A leucine one place from the end of the target chain sits at the centre of this binding site, offering both a greasy side chain to bury and a strand backbone to pair with. The target is a stretch of an SDR family NAD(P)-dependent oxidoreductase from Yersinia pestis, and its partner is a 67-residue minibinder.

Target: MNDHKKRPDLEKRPDLEKQSYPEKQSLSGKRALVTGAGQGIGAAIAEGLAATGAEVICTDISRERAAATAQALNAKGYNVRAEGLDVTDSAAIDALAAALPPLDVLG

Starting binder: SEERRRVRRMLRAYLRIARLQGSDRISAWVSEPLPDGRIRGMKLDFRRGRIVFDAILTEDEFFAELQ

A model of the two together, with the target as the first chain:
Amino acid sequence: MNDHKKRPDLEKRPDLEKQSYPEKQSLSGKRALVTGAGQGIGAAIAEGLAATGAEVICTDISRERAAATAQALNAKGYNVRAEGLDVTDSAAIDALAAALPPLDVLG
Amino acid sequence: SEERRRVRRMLRAYLRIARLQGSDRISAWVSEPLPDGRIRGMKLDFRRGRIVFDAILTEDEFFAELQ
């Protein structure tokens, strides 16, 4: 029984380091594309990736919602851009994948 | 179910992007928020075209796995 971990150890050093990822690092220099990033968990994923240093491409079926997420994250100093994307539209996927520089993360 | 269909659409899109980008090194995650605030996180292996990690995680655990 135990899959809930958390140990007070993590709290002893709350802002300097955490034992749970000793060398994990930033995604600095990496590029991520996030679907459904205009709202909900997709927007949270985009923020989490951007906060670790990734350049993030926020996509959403509504380009306007993706742009709003990107604007909010850029206001925090992250590096985020927006695109409209319907994940059921193969031609749109092809066009976007061909237009983008190499990706490292999809989320 | 609707969540299963959404996961399949995301998986198919991610497989297509990875093939078009020509990179086996892309890490991909599909996520499904649950009513209790946890997240079902699934990691995709593009060489095999299948999910190789599938767990229910707290939000903090899920974001730790993205890295």
């Amino acid at each position: 029984m135990n899959d809930h971990k958390k140990r007070p150890d993590l709290e002893k050093r709350p802002d300097l380091e955490k034992q749970s990822y000793p060398e994990k690092q930033s995604l600095s220099g990496k590029r991520a594309l996030v679907t459904g990033a205009g709202q909900g968990i997709g927007a949270a994923i985009a923020e989490g990736l951007a906060a670790t240093g990734a350049e993030v491409i926020c996509t959403d079926i509504s380009r306007e919602r993706a742009a709003a997420t990107a604007q909010a994250l850029n206001a925090k100093g992250y590096n985020v851009r927006a695109e409209g994307l319907d994940v059921t539209d193969s031609a749109a996927i092809d066009a976007l994948a061909a237009a983008l520089p190499p990706l490292d993360v999809l989320g | 179910s609707e969540e299963r269909r959404r996961v399949r659409r995301m998986l198919r899109a991610y497989l297509r992007i990875a093939r078009l980008q020509g990179s086996d090194r892309i890490s991909a995650w599909v996520s499904e928020p649950l009513p209790d605030g946890r997240i079902r996180g699934m990691k995709l292996d593009f060489r095999r075209g299948r999910i190789v990690f599938d767990a229910i995680l707290t939000e903090d655990e899920f974001f730790a796995e993205l890295q």

That leucine is Leu106. The binder surrounds it with its first helix, a loop and its first strand, while its second helix rests on target Ala44, Ile45 and Leu49. All structures here are modelled and all outcomes computed from them, with nothing measured.

Each step edits the parent sequence, the best binder so far, and is kept only if it ranks higher. Edited residues always belong to the binder, and the residues they touch to the target.

Q: What happens with leucine in place of Met10 and alanine in place of Leu20?

A: Predicted affinity is higher, and both first-helix edits are kept. Met10 only grazes Thr35, whereas Leu10 settles against Val87. Ala20 gives up Asp94 and most of its contact with Ala97, the binder shifts, and its Gln21 gains a hydrogen bond to the Pro101 backbone. Either edit could be responsible.

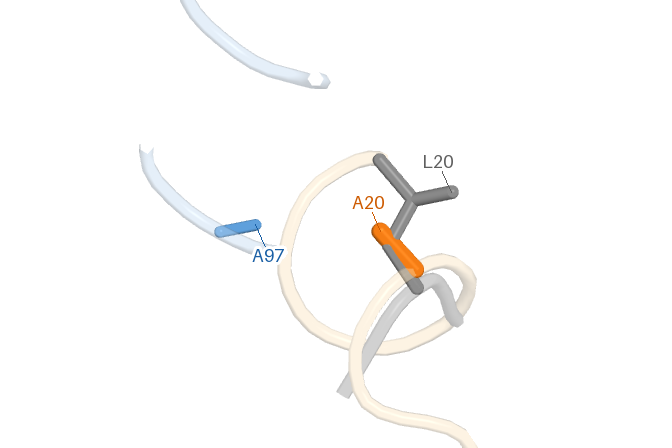
Alanine in place of Leu20 near Ala97, with the old side chain gray, the new one orange and target residues blue. Here and below, any dashes link polar atoms that lie close in one sampled model; the text follows the consensus of the predictions, so the two can differ.

Q: How about leucine in place of both Tyr14 and Ile39?

A: The design ranks far lower. On the first helix, Leu14 keeps Leu106 but loses tyrosine's hydrogen bonds to Thr35 and Gly107, and its packing against Thr35. Leu39, on the second strand, still meets Ile41, so position 14 is the likelier cause.

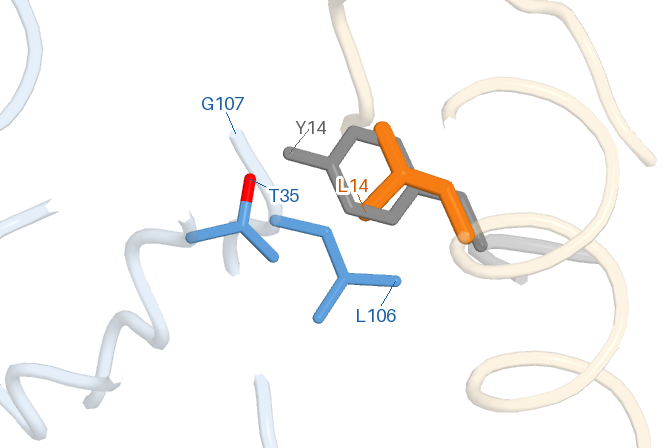
Leucine in place of Tyr14, beside target Thr35, Leu106 and Gly107.

Q: And tryptophan in place of Ala64, with tyrosine in place of Gln67?

A: The ranking is about the same. At the binder's tail, glancing contacts give way to rings lying against Tyr21 and Leu27, but this peripheral packing seems to add little.

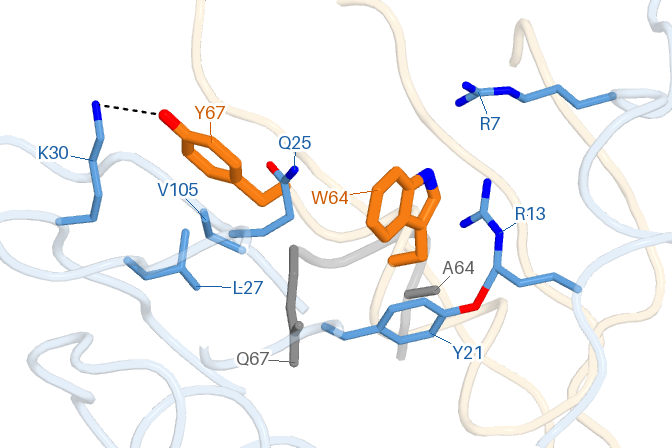
Tryptophan in place of Ala64 and tyrosine in place of Gln67, near target Tyr21 and Leu27.

Q: What comes of alanine in place of Ile17 and leucine in place of Phe62?

A: Predicted affinity is far lower, and no reliable pose emerges. In the parent sequence, Ile17 nestles among Ile93, Ala97 and Leu106, and Phe62 covers Ile45. Shrinking both probably removes hydrophobic support from each helix.

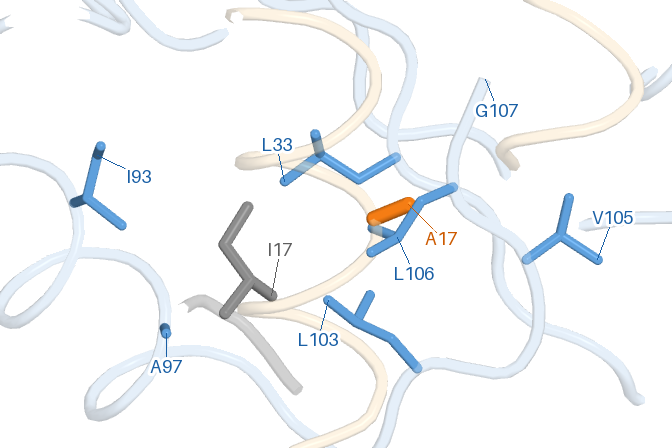
Alanine in place of Ile17, among target Ile93, Ala97 and Leu106.

Q: What about lysine in place of Ala13 and proline in place of Arg25?

A: This ranks far lower, with its placement uncertain. Ala13 sits against Val87, where a long charged side chain may not fit. Arg25 only brushes Asp104, but proline could distort its loop.

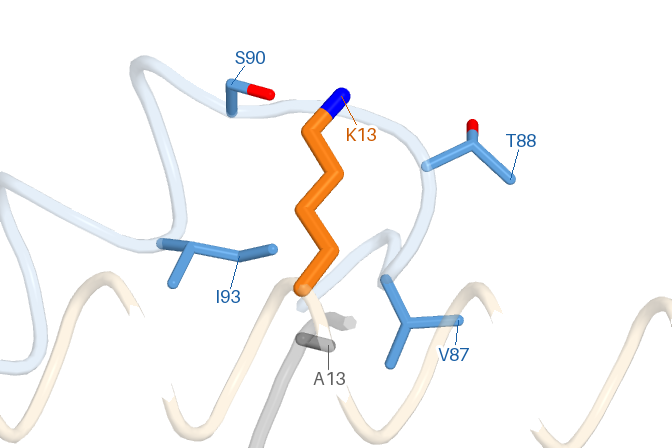
Lysine in place of Ala13, near target Val87 and Ile93.

Q: How does histidine in place of Arg16 fare, with leucine in place of Ile26?

A: Predicted affinity is lower. His16 hydrogen-bonds to Ser90 and Asp94 but lacks arginine's salt bridge to Asp94. In the loop, Leu26 trades Val105 for Asp104. Either loss could matter.

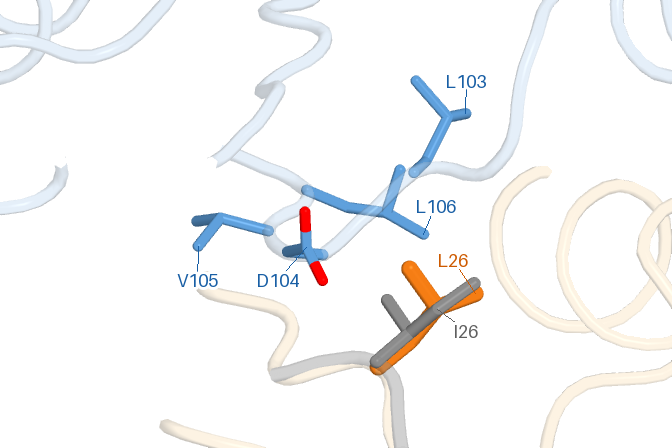
Leucine in place of Ile26, along target Leu103 to Leu106.

Q: What of valine in place of Glu65 and tyrosine in place of Gln67?

A: Predicted affinity hardly moves. Position 65 has no lasting contact either way, and although Tyr67 reaches Leu27, Leu49 and Thr52, extra packing at the tail again brings no evident gain.

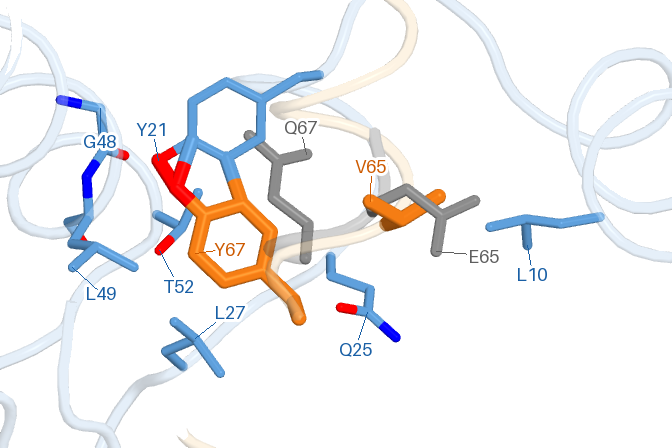
Valine in place of Glu65 and tyrosine in place of Gln67, with target Leu27, Leu49 and Thr52.

Q: And leucine in place of Gln21, with alanine in place of Glu65?

A: The pair ranks far lower and has no dependable pose. From the first helix, Gln21 hydrogen-bonds to the backbone of Ala97, Leu100, Pro101 and Leu103, which a leucine side chain cannot do. Since Glu65 makes no steady contact, those bonds are the probable loss.

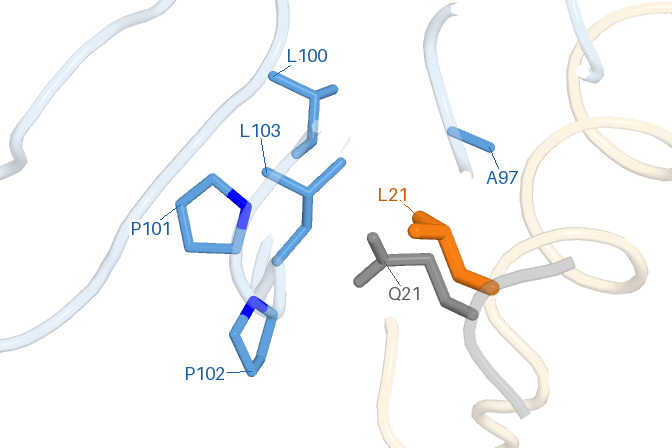
Leucine in place of Gln21, facing target Ala97 and Leu100 to Leu103.

Q: What happens with isoleucine in place of Ala13 and tyrosine in place of Ala28?

A: Predicted affinity is much lower. The larger residues still touch Val87 and Leu106 respectively, but binder Leu10 loses Val87 and binder Tyr14 loses Thr35. The added bulk seems to push neighbouring contacts apart.

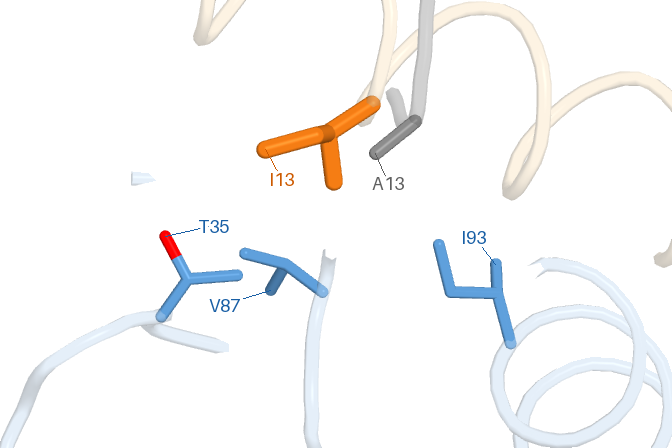
Isoleucine in place of Ala13, near target Thr35, Val87 and Ile93.

Q: How about phenylalanine in place of Tyr14 and isoleucine in place of Val30?

A: It ranks higher and becomes the parent sequence. Phe14 gives up tyrosine's hydrogen bonds yet lies against Thr35, Leu106 and Gly107, and in the shifted pose binder Leu10 also reaches Thr35. The ring may matter more than the hydroxyl, though Ile30, without steady contacts, could help indirectly.

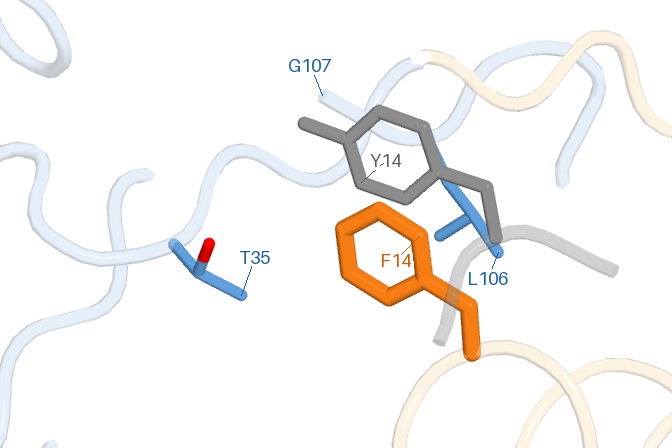
Phenylalanine in place of Tyr14, beside target Thr35, Leu106 and Gly107.

Q: What comes of isoleucine in place of Phe62 and serine in place of Glu65?

A: A far lower ranking follows. Ile62 loses Ile45, perhaps for lack of reach, and position 65 still has no lasting partner. As the binder shifts, its Leu66 gains Val105 and its Leu10 leaves Thr35.

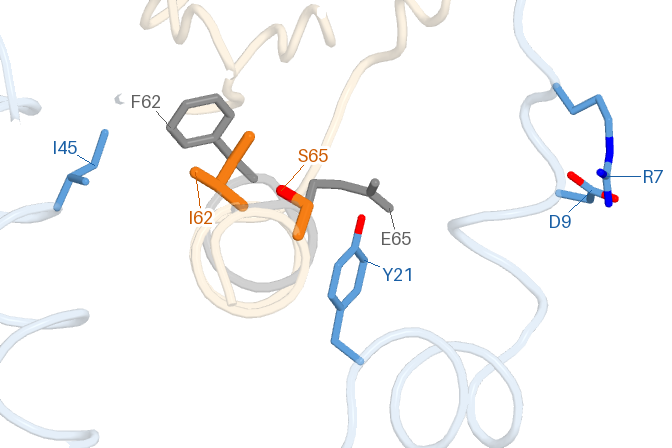
Isoleucine in place of Phe62 and serine in place of Glu65, with target Tyr21 and Ile45.

Q: What about histidine in place of Arg16, now with glutamate in place of Ala28?

A: Predicted affinity is far lower, and the pose is unresolved. Besides removing the arginine that pairs with Asp94, this puts a charge where the first strand meets hydrophobic Leu106, plausibly a further penalty.

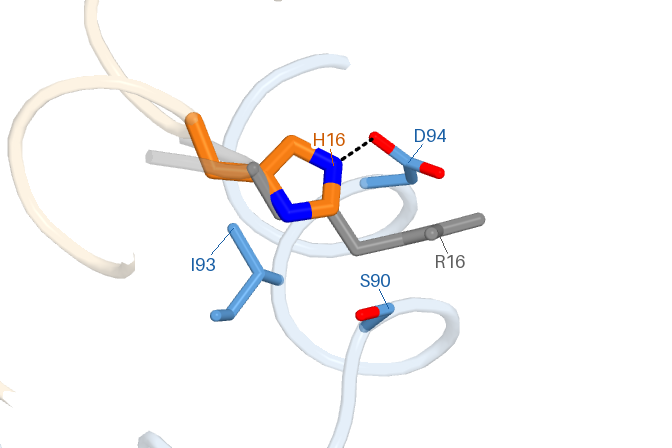
Histidine in place of Arg16, near target Ser90, Ile93 and Asp94.

Q: And tyrosine in place of Phe14, with threonine in place of Ile26?

A: The variant ranks far lower and cannot be placed with confidence. Earlier parent sequences carry Tyr14, so suspicion falls on Thr26, smaller and more polar than the isoleucine that spans Leu103 to Leu106.

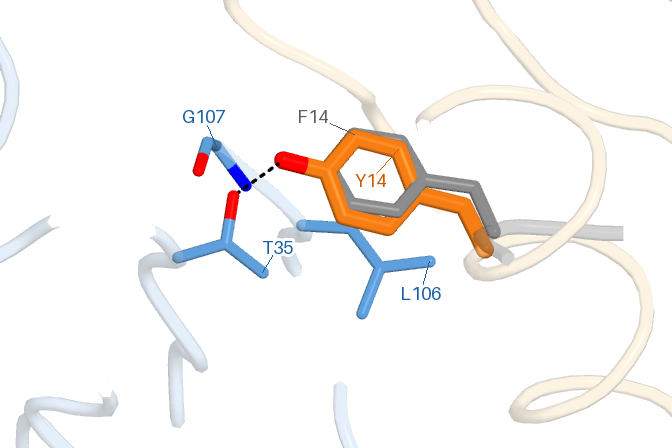
Tyrosine in place of Phe14, beside target Thr35, Leu106 and Gly107.

Q: How does phenylalanine in place of Leu11 fare, with arginine in place of Glu59?

A: Predicted affinity is higher, so both edits carry forward. Position 11 has no steady contact before or after, and Arg59, on the second helix, merely skims Ile41 and Ala44. The pose shifts, parting binder Arg9 from Thr88 and binder Leu10 from Thr35. The contacts do not explain this gain.

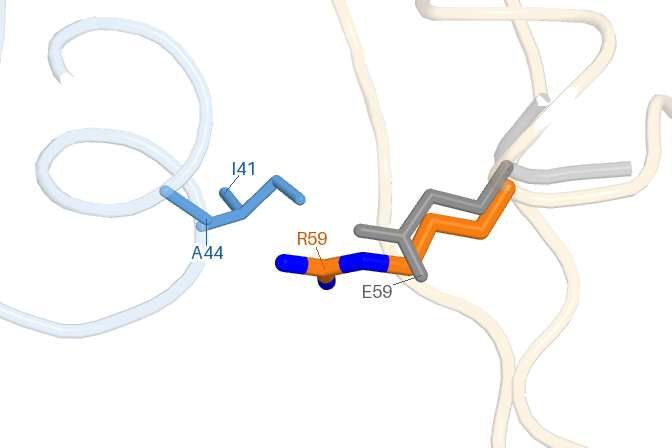
Arginine in place of Glu59, near target Ile41 and Ala44.

Q: What of tyrosine in place of Trp29 and threonine in place of Pro33?

A: These first-strand edits rank far lower. Tyr29 keeps the backbone hydrogen bonding to Leu106, while Thr33 loosens proline's contact with Ile41. That seems too little to explain so large a drop.

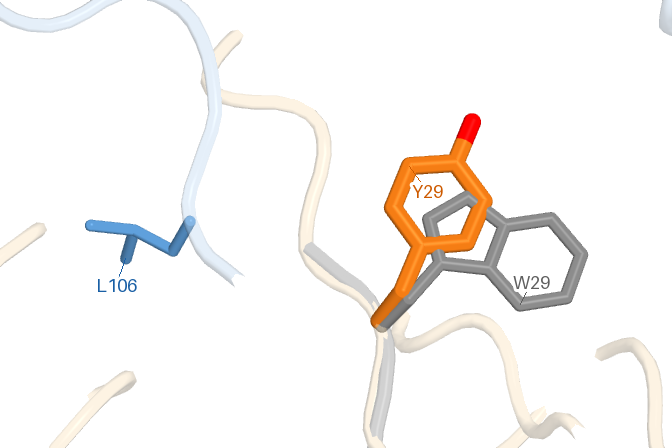
Tyrosine in place of Trp29, beside target Leu106.

Q: What happens with leucine in place of Phe14 and phenylalanine in place of Ile26?

A: Predicted affinity is much lower. Leu14 scarcely reaches Thr35, Leu106 and Gly107, and Phe26 loses Val105. Binder Phe46 and Gln67 gain contacts, but binder Ile17, Gln21 and Ala28 each shed some packing, suggesting a disturbed central fit.

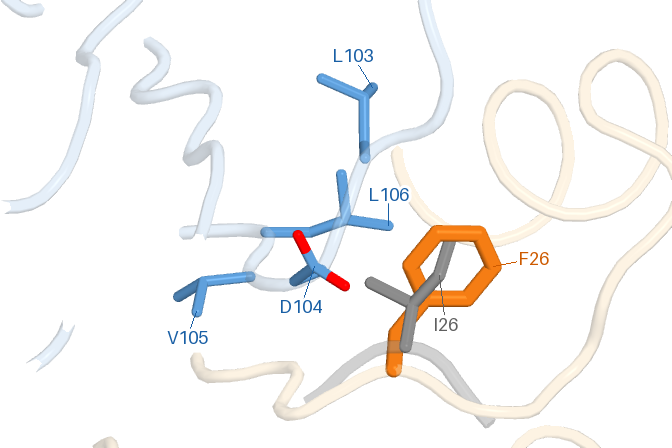
Phenylalanine in place of Ile26, along target Leu103 to Leu106.

Q: How about serine in place of both Ala13 and Ile26?

A: This ranks far lower, with no trustworthy pose. Small polar side chains are probably poor partners for Val87 and for the mostly hydrophobic stretch from Leu103 to Leu106.

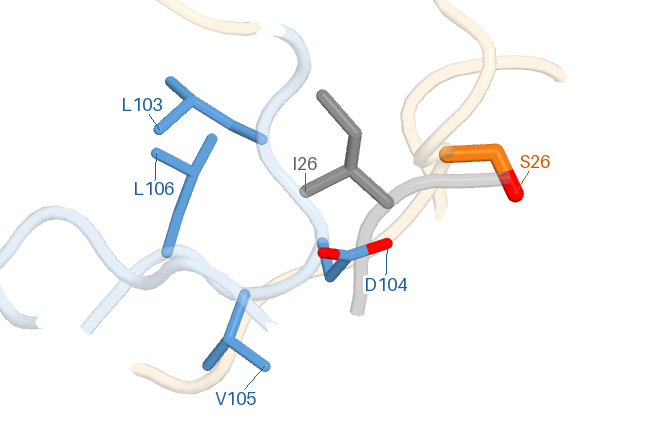
Serine in place of Ile26, along target Leu103 to Leu106.

Q: What comes of tyrosine in place of Phe14 with threonine in place of Pro33?

A: Predicted affinity is essentially unchanged, and the parent sequence stays. Tyr14 regains its hydrogen bonds to Thr35 and Gly107, Thr33 only grazes Ile41, and binder Phe46 picks up Leu106. That both edits are tolerated here points toward their earlier companions, Thr26 and Tyr29, as the costly ones.

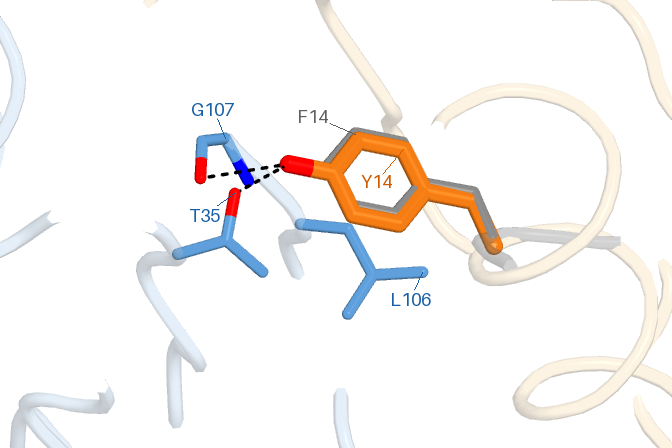
Tyrosine in place of Phe14, with target Thr35, Leu106 and Gly107.

The best design ranks far higher than the start and has a confidently predicted interface. It carries the new residues Leu10, Phe11, Phe14, Ala20, Ile30 and Arg59.

Final binder: SEERRRVRRLFRAFLRIARAQGSDRISAWISEPLPDGRIRGMKLDFRRGRIVFDAILTRDEFFAELQ

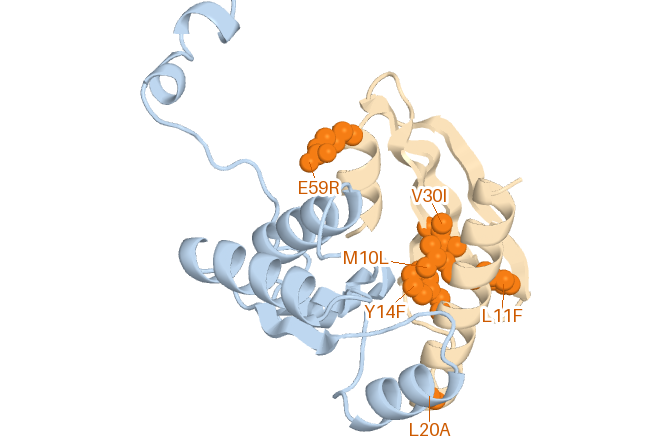
The final complex, with the target pale blue, the binder pale orange and side chains that differ from the start as orange spheres.

Because edits come in pairs, lessons about single positions are inferences. Around target Leu106, the predictions favor a binder with an aromatic ring at 14, isoleucines at 17 and 26, and a strand that pairs through the backbones of Ser27 and Trp29, with the tryptophan retained. They favor small alanines at 13 and 28, arginine at 16 for target Asp94, glutamine at 21 for the target's backbone, leucine at 10 for target Val87, and phenylalanine at 62 over target Ile45.

They disfavor bulk or polarity at 13 and 28, leucine at 14 or 21, and every replacement tried for Ile26. Extra aromatic packing at the binder's tail brings no predicted benefit.